Minibinder variants against large ribosomal subunit protein bL17

The binder covered a mostly helical face of large ribosomal subunit protein bL17 from the Terrabacteria group, where alanines and larger nonpolar side chains lay among arginines and lysines. All structures and changes in binding described here came from computation, not from measurement.

Target sequence: MRHQKARHLLGKPADQRKALLRSLTTELLRHEKITTTEARAKAVQSWAEKMVTLAKRGDLHARRQAAAYILDPEVVKKLFNETVTRFTERTGGYTQIVKIAPRMGDGAPMAVIQLL

Starting binder, 68 residues: GEYSEEEFEALLDRIREYLKKYPDDAEFLDQDEDGEVSEEDLRDFAERLIGLEDLSPEELVQEFYDDQ

Predicted structure:
Amino acid sequence: MRHQKARHLLGKPADQRKALLRSLTTELLRHEKITTTEARAKAVQSWAEKMVTLAKRGDLHARRQAAAYILDPEVVKKLFNETVTRFTERTGGYTQIVKIAPRMGDGAPMAVIQLL
Amino acid sequence: GEYSEEEFEALLDRIREYLKKYPDDAEFLDQDEDGEVSEEDLRDFAERLIGLEDLSPEELVQEFYDDQ
Repeated sequence: MRHQKARHLLGKPADQRKALLRSLTTELLRHEKITTTEARAKAVQSWAEKMVTLAKRGDLHARRQAAAYILDPEVVKKLFNETVTRFTERTGGYTQIVKIAPRMGDGAPMAVIQLL
Repeated sequence: GEYSEEEFEALLDRIREYLKKYPDDAEFLDQDEDGEVSEEDLRDFAERLIGLEDLSPEELVQEFYDDQ
């Protein structure tokens, strides 16, 4: 039996994945440590390091670019006013991924990603 | 502050003009493969800018004119 969903309930898989990555990146920058699948952690790492690079630039345009991606303006403020200060002398490698045990239900490879 | 729906819609129109002029900034908002920014994403962005800059929609419209 085929089911049908209302159009507003259907999301394209690519759109759903992008929304999840944006949300996970926001939460990593908020909490500085998150647990997710290894594949998602690698994708989040790329975005999180772009956001730190914007914060090191620090100008109004960089803040607005970060606000276009990061879902919470308070996280943008924290990043630009507080978090960036510990990366002043570093030119990359702002995050670390550590593999952990696979998820019990489906055996998904899992990881912790954290800001250094 | 409080603002009218008309003031917020004016901000949305200005942001749309800005993104057409500076499409590289749109890539941070773009959530699909065809490069379109949804109305929902645009409205969410406008609300984030209000919260980030502590400016009203009317004040933000003026700030975007500085790119002239």

At the start, Phe28 in the binder's second helix lay against target Trp47, Met51, Gln65, Ala68 and Tyr69. The binder's third helix ran along target residues from Arg63 to Lys77, and Tyr18 in its first helix hydrogen-bonded to target His61. Each round edited the parent, meaning the best design so far, and was compared with it. Edits were carried forward only when computed binding went up.

Round 1 made p.Asp25Leu/p.Arg48Gln/p.Leu52Asp, and computed binding went down sharply. Binder Asp25 had hydrogen-bonded to target His61 and Gln65, and binder Arg48 to the target backbone at Ala67, Ala68 and Ile70. Binder Leu52 had rested on target Arg63 and Val76. The variant could not be placed reliably, so its contacts were unknown; lost hydrogen bonds and lost nonpolar packing were both plausible causes.

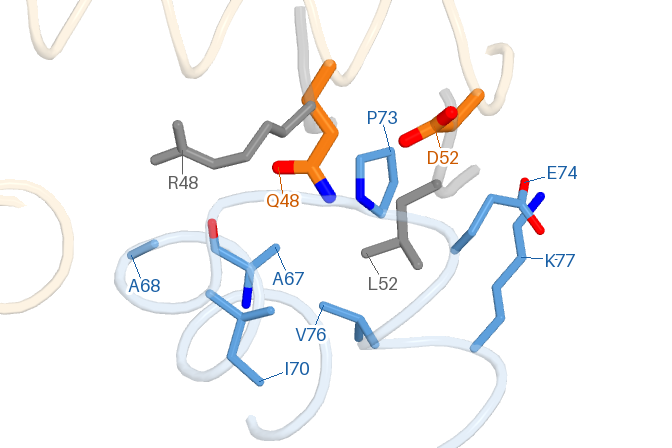
Edits p.Arg48Gln/p.Leu52Asp near target Ala67, Ile70 and Val76, with old side chains gray, new ones orange and target residues blue. Throughout, dashed lines are the polar contacts of just the one model drawn; the text counts only contacts that most of the models share.

With p.Leu29Asn in round 2, computed binding went far down. Leu29, in a binder loop, had covered target Ala68, and no dependable bound arrangement emerged with asparagine. An alanine methyl offers an amide nothing to hydrogen-bond with, which suggested that this spot needed a nonpolar partner.

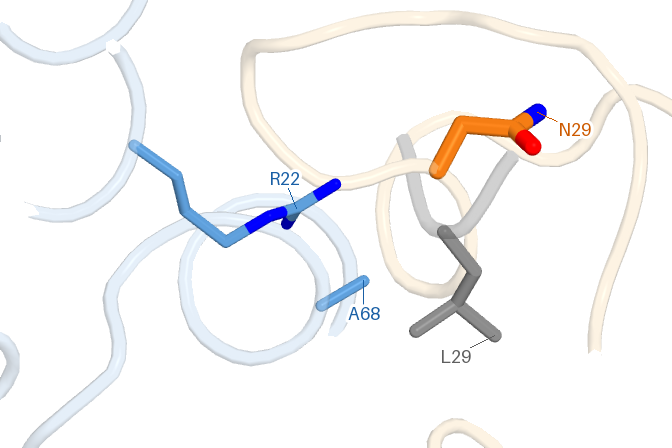
Edit p.Leu29Asn beside target Arg22 and Ala68.

Round 3 introduced p.Glu53Phe, and computed binding went up. In the binder's third helix, Glu53 had formed a salt bridge with target Arg64, whereas the phenylalanine lay against target Leu60 and Arg63. Covering a leucine and the hydrocarbon stem of an arginine was probably worth more than the ion pair. Binder Tyr18 also gained contact with target Arg64, and binder Glu33 gained a backbone hydrogen bond with target Asp15, although this brought like charges close. The variant became the parent.

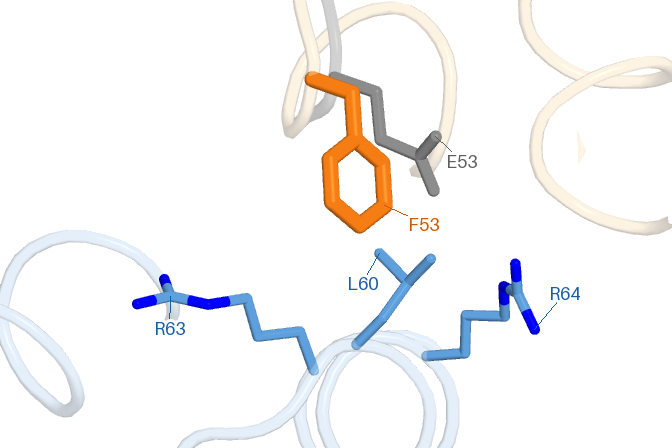
Edit p.Glu53Phe with target Leu60, Arg63 and Arg64.

Round 4 combined p.Tyr22Gln/p.Leu29Glu/p.Glu33Met, which sent computed binding steeply down. These loop residues had touched the target at His61, at Ala68, and at Lys12, Ala14 and Asp15, respectively. The new contacts were uncertain. Putting a charge at binder position 29 could have been enough, judging by round 2, but that edit was not isolated.

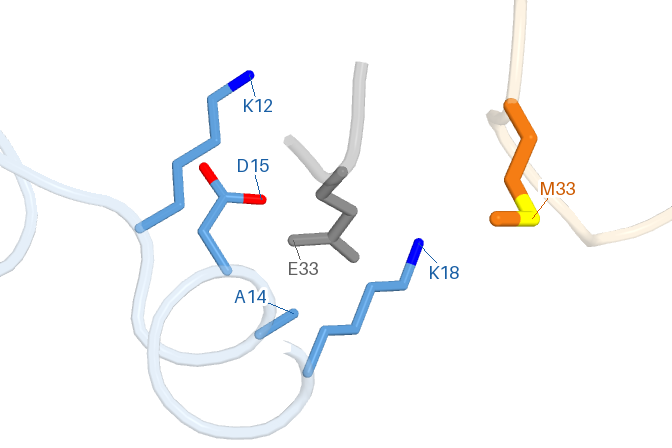
Edit p.Glu33Met near target Lys12, Ala14 and Asp15.

After p.Glu33Tyr/p.Phe64Tyr in round 5, computed binding went down a long way. Binder Glu33 had lain against target Lys12 and Ala14, and Phe64, in the binder's fourth helix, against target Arg64. Removing the negative charge near target Asp15 might have seemed helpful, yet the two tyrosines gave no trustworthy complex, and the old contacts did not show which was responsible.

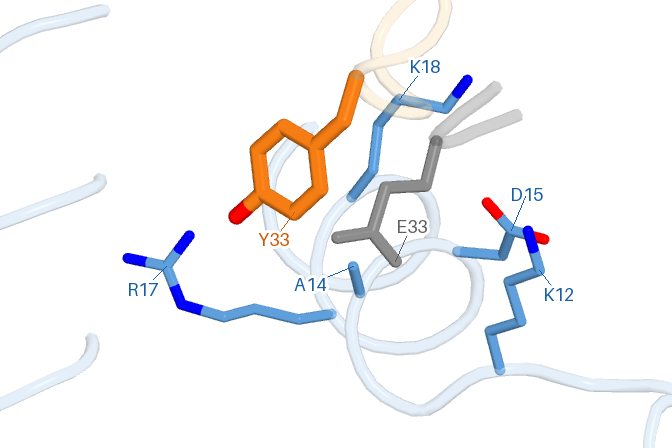
Edit p.Glu33Tyr among target Lys12, Ala14, Asp15 and Lys18.

Round 6 tested p.Leu29Arg alone, and computed binding went down heavily. The leucine on target Ala68 gave way to a long, charged side chain, and the binder's placement became uncertain. Repulsion from target Arg22 may have contributed, but neutral asparagine had also fared badly, so losing the nonpolar contact was the simpler explanation.

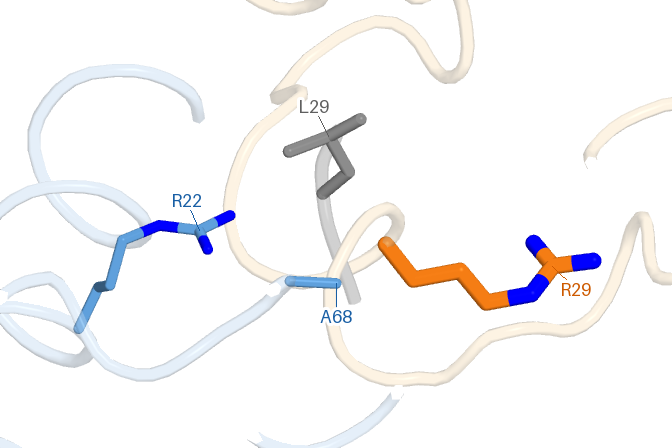
Edit p.Leu29Arg next to target Arg22 and Ala68.

In round 7, p.Tyr18Gln/p.Tyr22Leu took computed binding far down. Both binder tyrosines had leaned on target His61, and Tyr18 had also reached target Arg64. No reliable contacts could be assigned to the replacements. Removing both rings together may have left the histidine poorly covered.

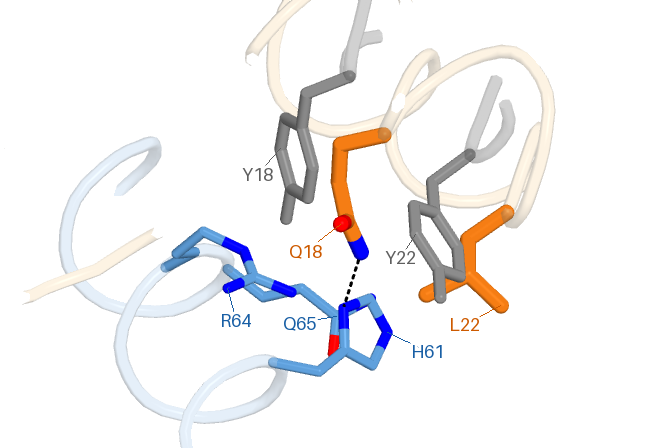
Edits p.Tyr18Gln/p.Tyr22Leu with target His61, Arg64 and Gln65.

Round 8 paired p.Glu63Leu/p.Phe64Asn, and computed binding went down markedly. Binder Glu63 had only grazed target Leu60 and Arg64, while binder Phe64 had sat against that arginine. A small amide would cover an arginine less well than a ring, a possible cause, but the edits came together and the variant's position was unresolved.

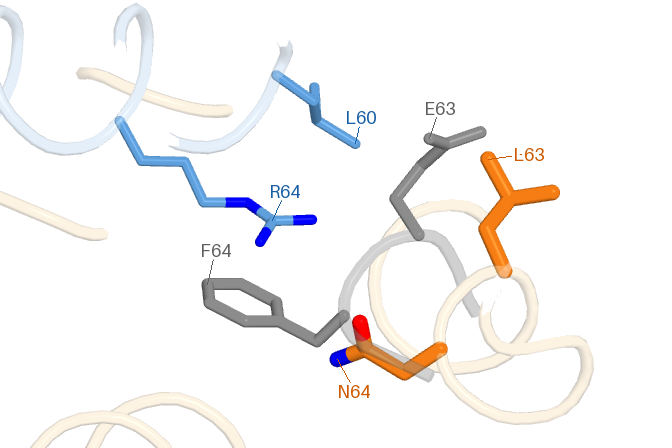
Edits p.Glu63Leu/p.Phe64Asn beside target Leu60 and Arg64.

The edit in round 9 was p.Phe53Trp, and computed binding went down by a wide margin. Binder Phe53 had fitted against target Leu60 and Arg63, but tryptophan yielded no convincing fit. Aromatic character alone was apparently insufficient, and the larger double ring may have been the wrong shape for the space.

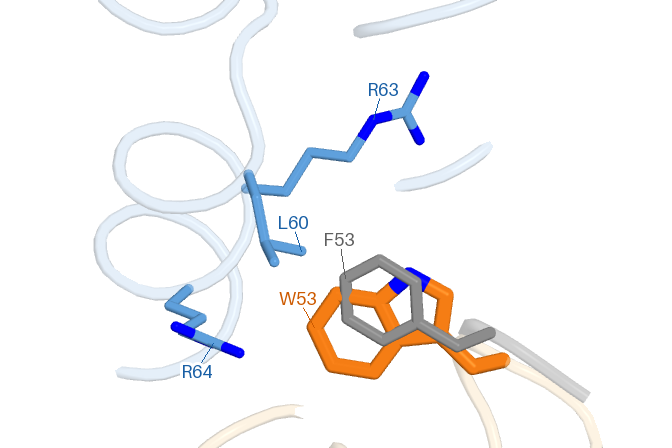
Edit p.Phe53Trp near target Leu60, Arg63 and Arg64.

Round 10 brought p.Tyr18Leu/p.Asp32Pro, and computed binding went up sharply. Binder Leu18 kept the contact with target Arg64 but gave up target His61. In the binder loop, Asp32 had sat near the like charge of target Asp15, which proline only brushed. Proline may have relieved repulsion and stiffened the loop, though neither edit could be credited alone. Binder Asp30 now met target Arg22, binder Asp34 formed a salt bridge with target Lys12, and binder Phe64 reached target Leu60, while binder Asp67 lost its contact with target Arg64. Both edits passed into the new parent.

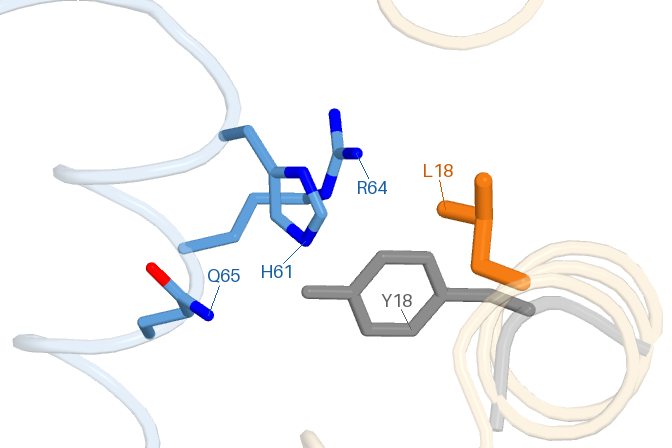
Edit p.Tyr18Leu with target His61, Arg64 and Gln65.

With p.Tyr22Thr/p.Glu40Trp/p.Arg48Tyr in round 11, computed binding went steeply down. Binder Tyr22 had rested on target His61, and binder Glu40 had scarcely reached target Arg7. Binder Arg48 had hydrogen-bonded to the target backbone while lying along target Leu71 and Pro73, a role tyrosine seemed unlikely to fill. Without a credible complex, the effects could not be separated.

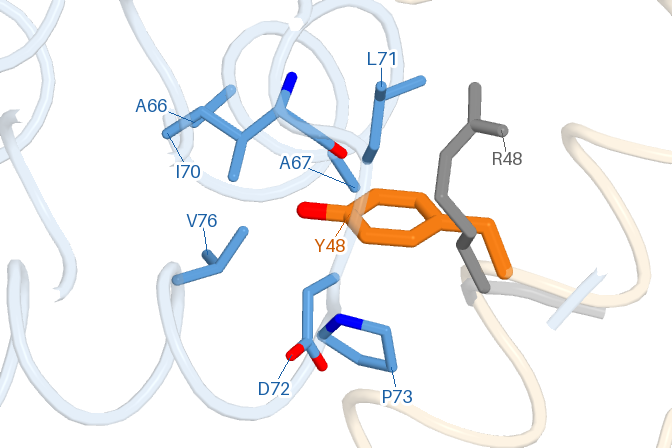
Edit p.Arg48Tyr near target Ala67, Ile70, Leu71 and Pro73.

Round 12 made p.Phe28Val/p.Asp34Ser/p.Leu52Gln; computed binding went down greatly. The new geometry was uncertain, but valine was probably too small to cover the target patch around Trp47, Met51 and Tyr69 as binder Phe28 had. Serine could not keep the salt bridge to target Lys12, and glutamine put a polar group where leucine had met target Val76. Any of these could have mattered.

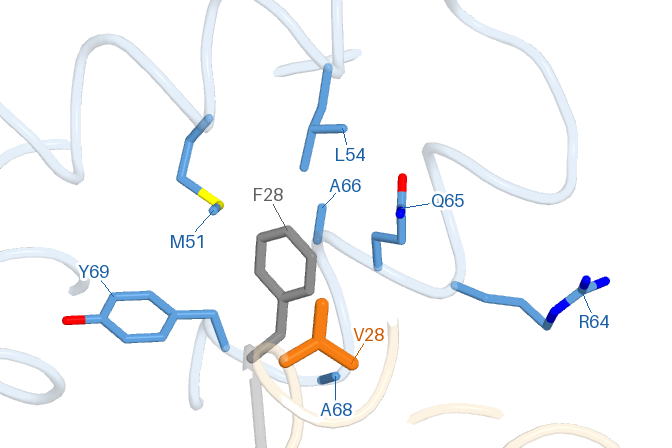
Edit p.Phe28Val among target Met51, Gln65, Ala68 and Tyr69.

In round 13, p.Tyr22Thr by itself drove computed binding far down. The binder's tyrosine had lain on target His61, and the threonine variant found no clear position. This parent appeared to depend on that ring, perhaps because binder Leu18 did not reach the histidine.

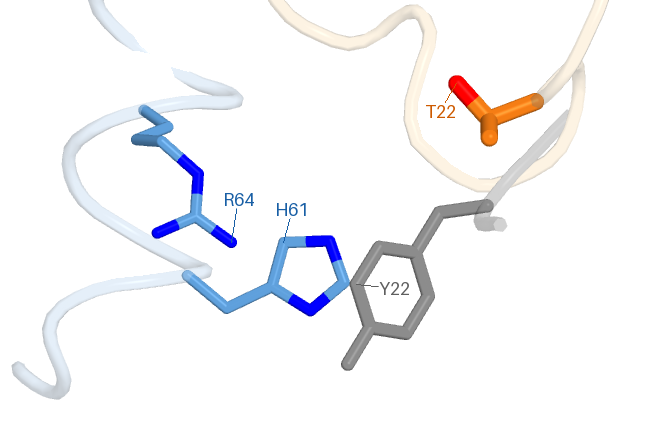
Edit p.Tyr22Thr beside target His61 and Arg64.

Round 14 applied p.Asp44Glu/p.Phe45Asp/p.Arg48Leu, and computed binding went down severely. In the binder's third helix, Asp44 had made no lasting contact, while Phe45 had covered target Ala67 and Ala68. No firm model of the complex resulted. A carboxylate would suit those methyl groups poorly, and leucine's side chain could not replace the hydrogen bonds from binder Arg48 to the target backbone.

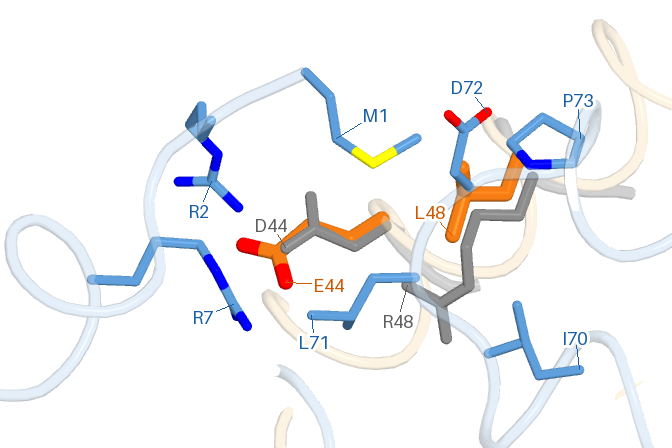
Edits p.Asp44Glu/p.Arg48Leu with target Arg7, Ile70, Leu71 and Pro73.

Following p.Arg48Asp/p.Leu49Phe/p.Phe53Pro in round 15, computed binding went a long way down. The original residues had engaged the target at the backbone around Ala68, at Arg64, and at Leu60 and Arg63, respectively. The variant's contacts could not be established. Aspartate cannot donate hydrogen bonds to backbone carbonyls, and proline can distort a helix, so more than one cause was plausible.

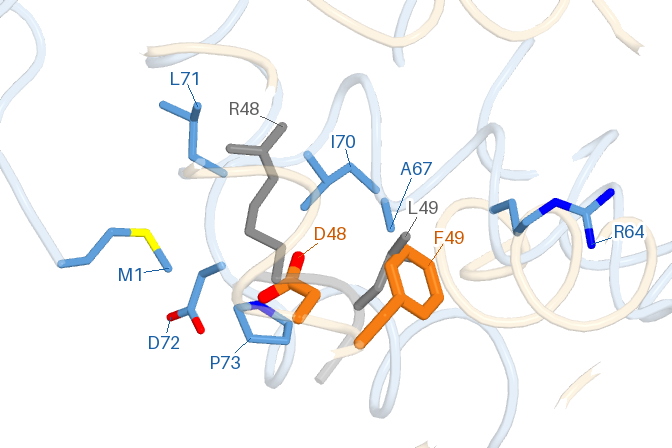
Edits p.Arg48Asp/p.Leu49Phe near target Arg64, Ala67 and Ile70.

Round 16 tried p.Glu40Asp/p.Arg48Glu/p.Leu52Tyr, and computed binding went down sharply, with no dependable placement. Binder Glu40 had been marginal, so suspicion fell on the reversed charge facing the target backbone and on the bulkier ring facing target Arg63 and Val76. Every replacement of binder Arg48 had accompanied a large predicted loss, though always alongside other edits.

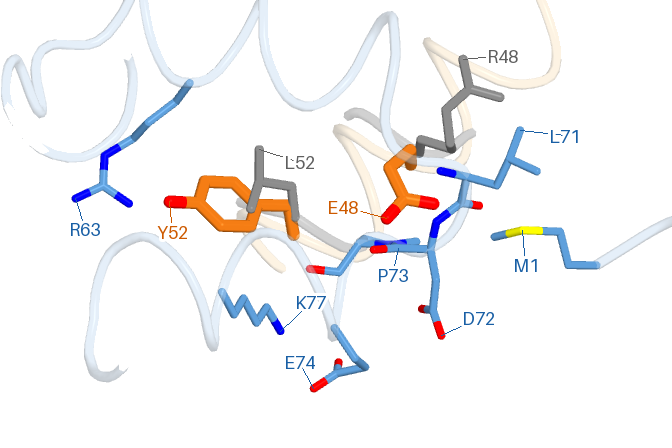
Edits p.Arg48Glu/p.Leu52Tyr with target Arg63, Leu71, Pro73 and Lys77.

Round 17 combined p.Leu18Tyr/p.Tyr22Thr/p.Asp25Val, and computed binding went up. Binder Tyr18 hydrogen-bonded to target His61 and kept the contact with target Arg64, while binder Thr22 only skimmed the histidine. Binder Val25 rested on target Gln65 without the aspartate's hydrogen bonds to that residue and His61. Binder Asp24 gained a hydrogen bond to the histidine, and binder Glu63 met target Leu60 and formed a salt bridge with target Arg64. Binder Leu49 and Phe64 lost touch with target Arg64 and Leu60, respectively. The histidine's new partners may explain why threonine, so costly in round 13, was tolerated here. All three edits were carried forward.

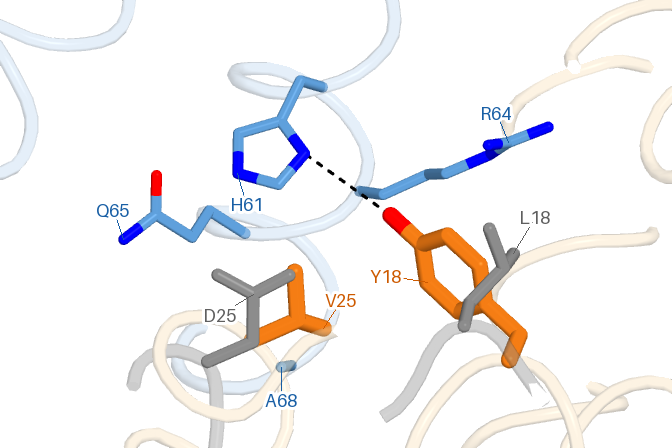
Edits p.Leu18Tyr/p.Asp25Val beside target His61, Arg64 and Gln65.

In round 18, p.Glu33Tyr/p.Gly51Tyr brought computed binding far down. Binder Glu33 and Gly51 had made backbone hydrogen bonds with target Asp15 and Lys77, respectively. Such bonds do not obviously depend on the side chain, and the variant had no settled position, so the contacts left the loss unexplained. Crowding by either ring was one possibility.

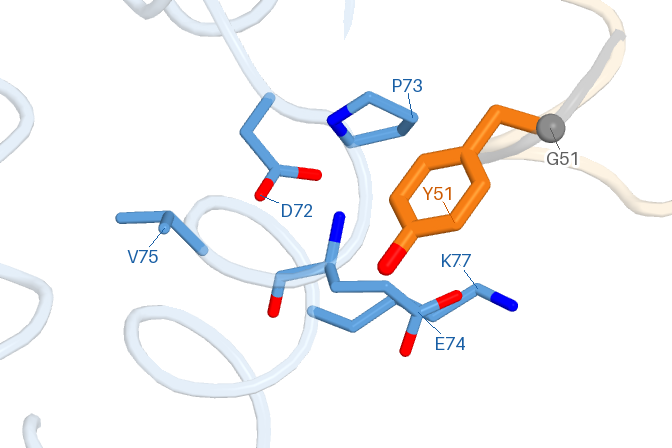
Edit p.Gly51Tyr near target Pro73, Glu74 and Lys77.

Round 19 made p.Leu29Lys/p.Asp54Met, and computed binding went down heavily. Binder Leu29 had covered target Ala68 and made a backbone hydrogen bond with target Arg22, while binder loop residue Asp54 had formed a salt bridge with target Lys77. The new contacts were unclear, but lysine fitted the pattern of poorly tolerated polar residues at binder position 29, and methionine could not keep the ion pair.

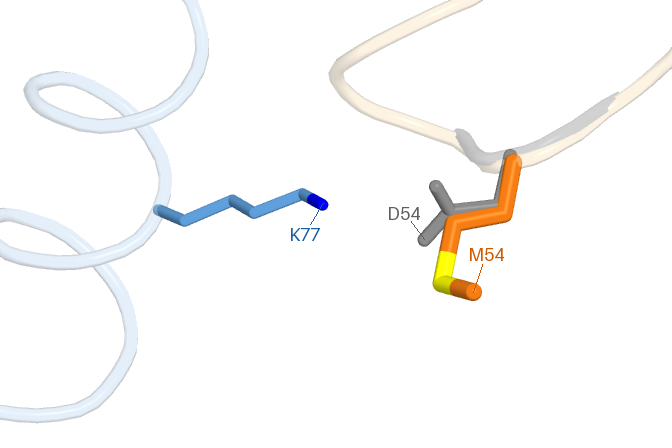
Edit p.Asp54Met with target Lys77.

The best design overall came from round 17 and differed from the start by p.Tyr22Thr/p.Asp25Val/p.Asp32Pro/p.Glu53Phe. Its computed binding was far above that of the start, and its interface was predicted with confidence.

Final binder: GEYSEEEFEALLDRIREYLKKTPDVAEFLDQPEDGEVSEEDLRDFAERLIGLFDLSPEELVQEFYDDQ

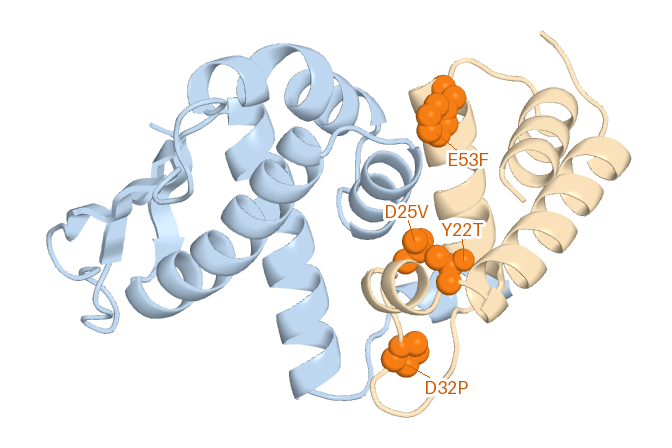
The whole final complex, with the target pale blue, the binder pale orange and side chains that differ from the start as orange spheres.

The predictions favored a nonpolar center, with binder Phe28, Leu29 and Phe45 around target Ala68, and binder Leu52 and Phe53 over target Leu60, Arg63 and Val76. Single edits supported leucine at binder position 29 and phenylalanine at 53. The case for the others, and for binder Arg48 as a hydrogen-bond donor to the target backbone, rested on contacts and combined edits. Target His61 appeared to need partners, either binder Tyr22 with Asp25 or binder Tyr18 with Asp24.

Around that center, the favored design placed acids against basic residues: binder Asp34 at target Lys12, binder Asp54 at target Lys77, and binder Glu63 and Asp67 at target Arg64. It also had an uncharged proline at binder position 32, near target Asp15. On the binder, the predictions argued against polar or charged residues at 29, tryptophan at 53, combinations that replaced Phe28, Phe45, Arg48, Leu52 or Phe64, and removing a partner of target His61 without supplying another.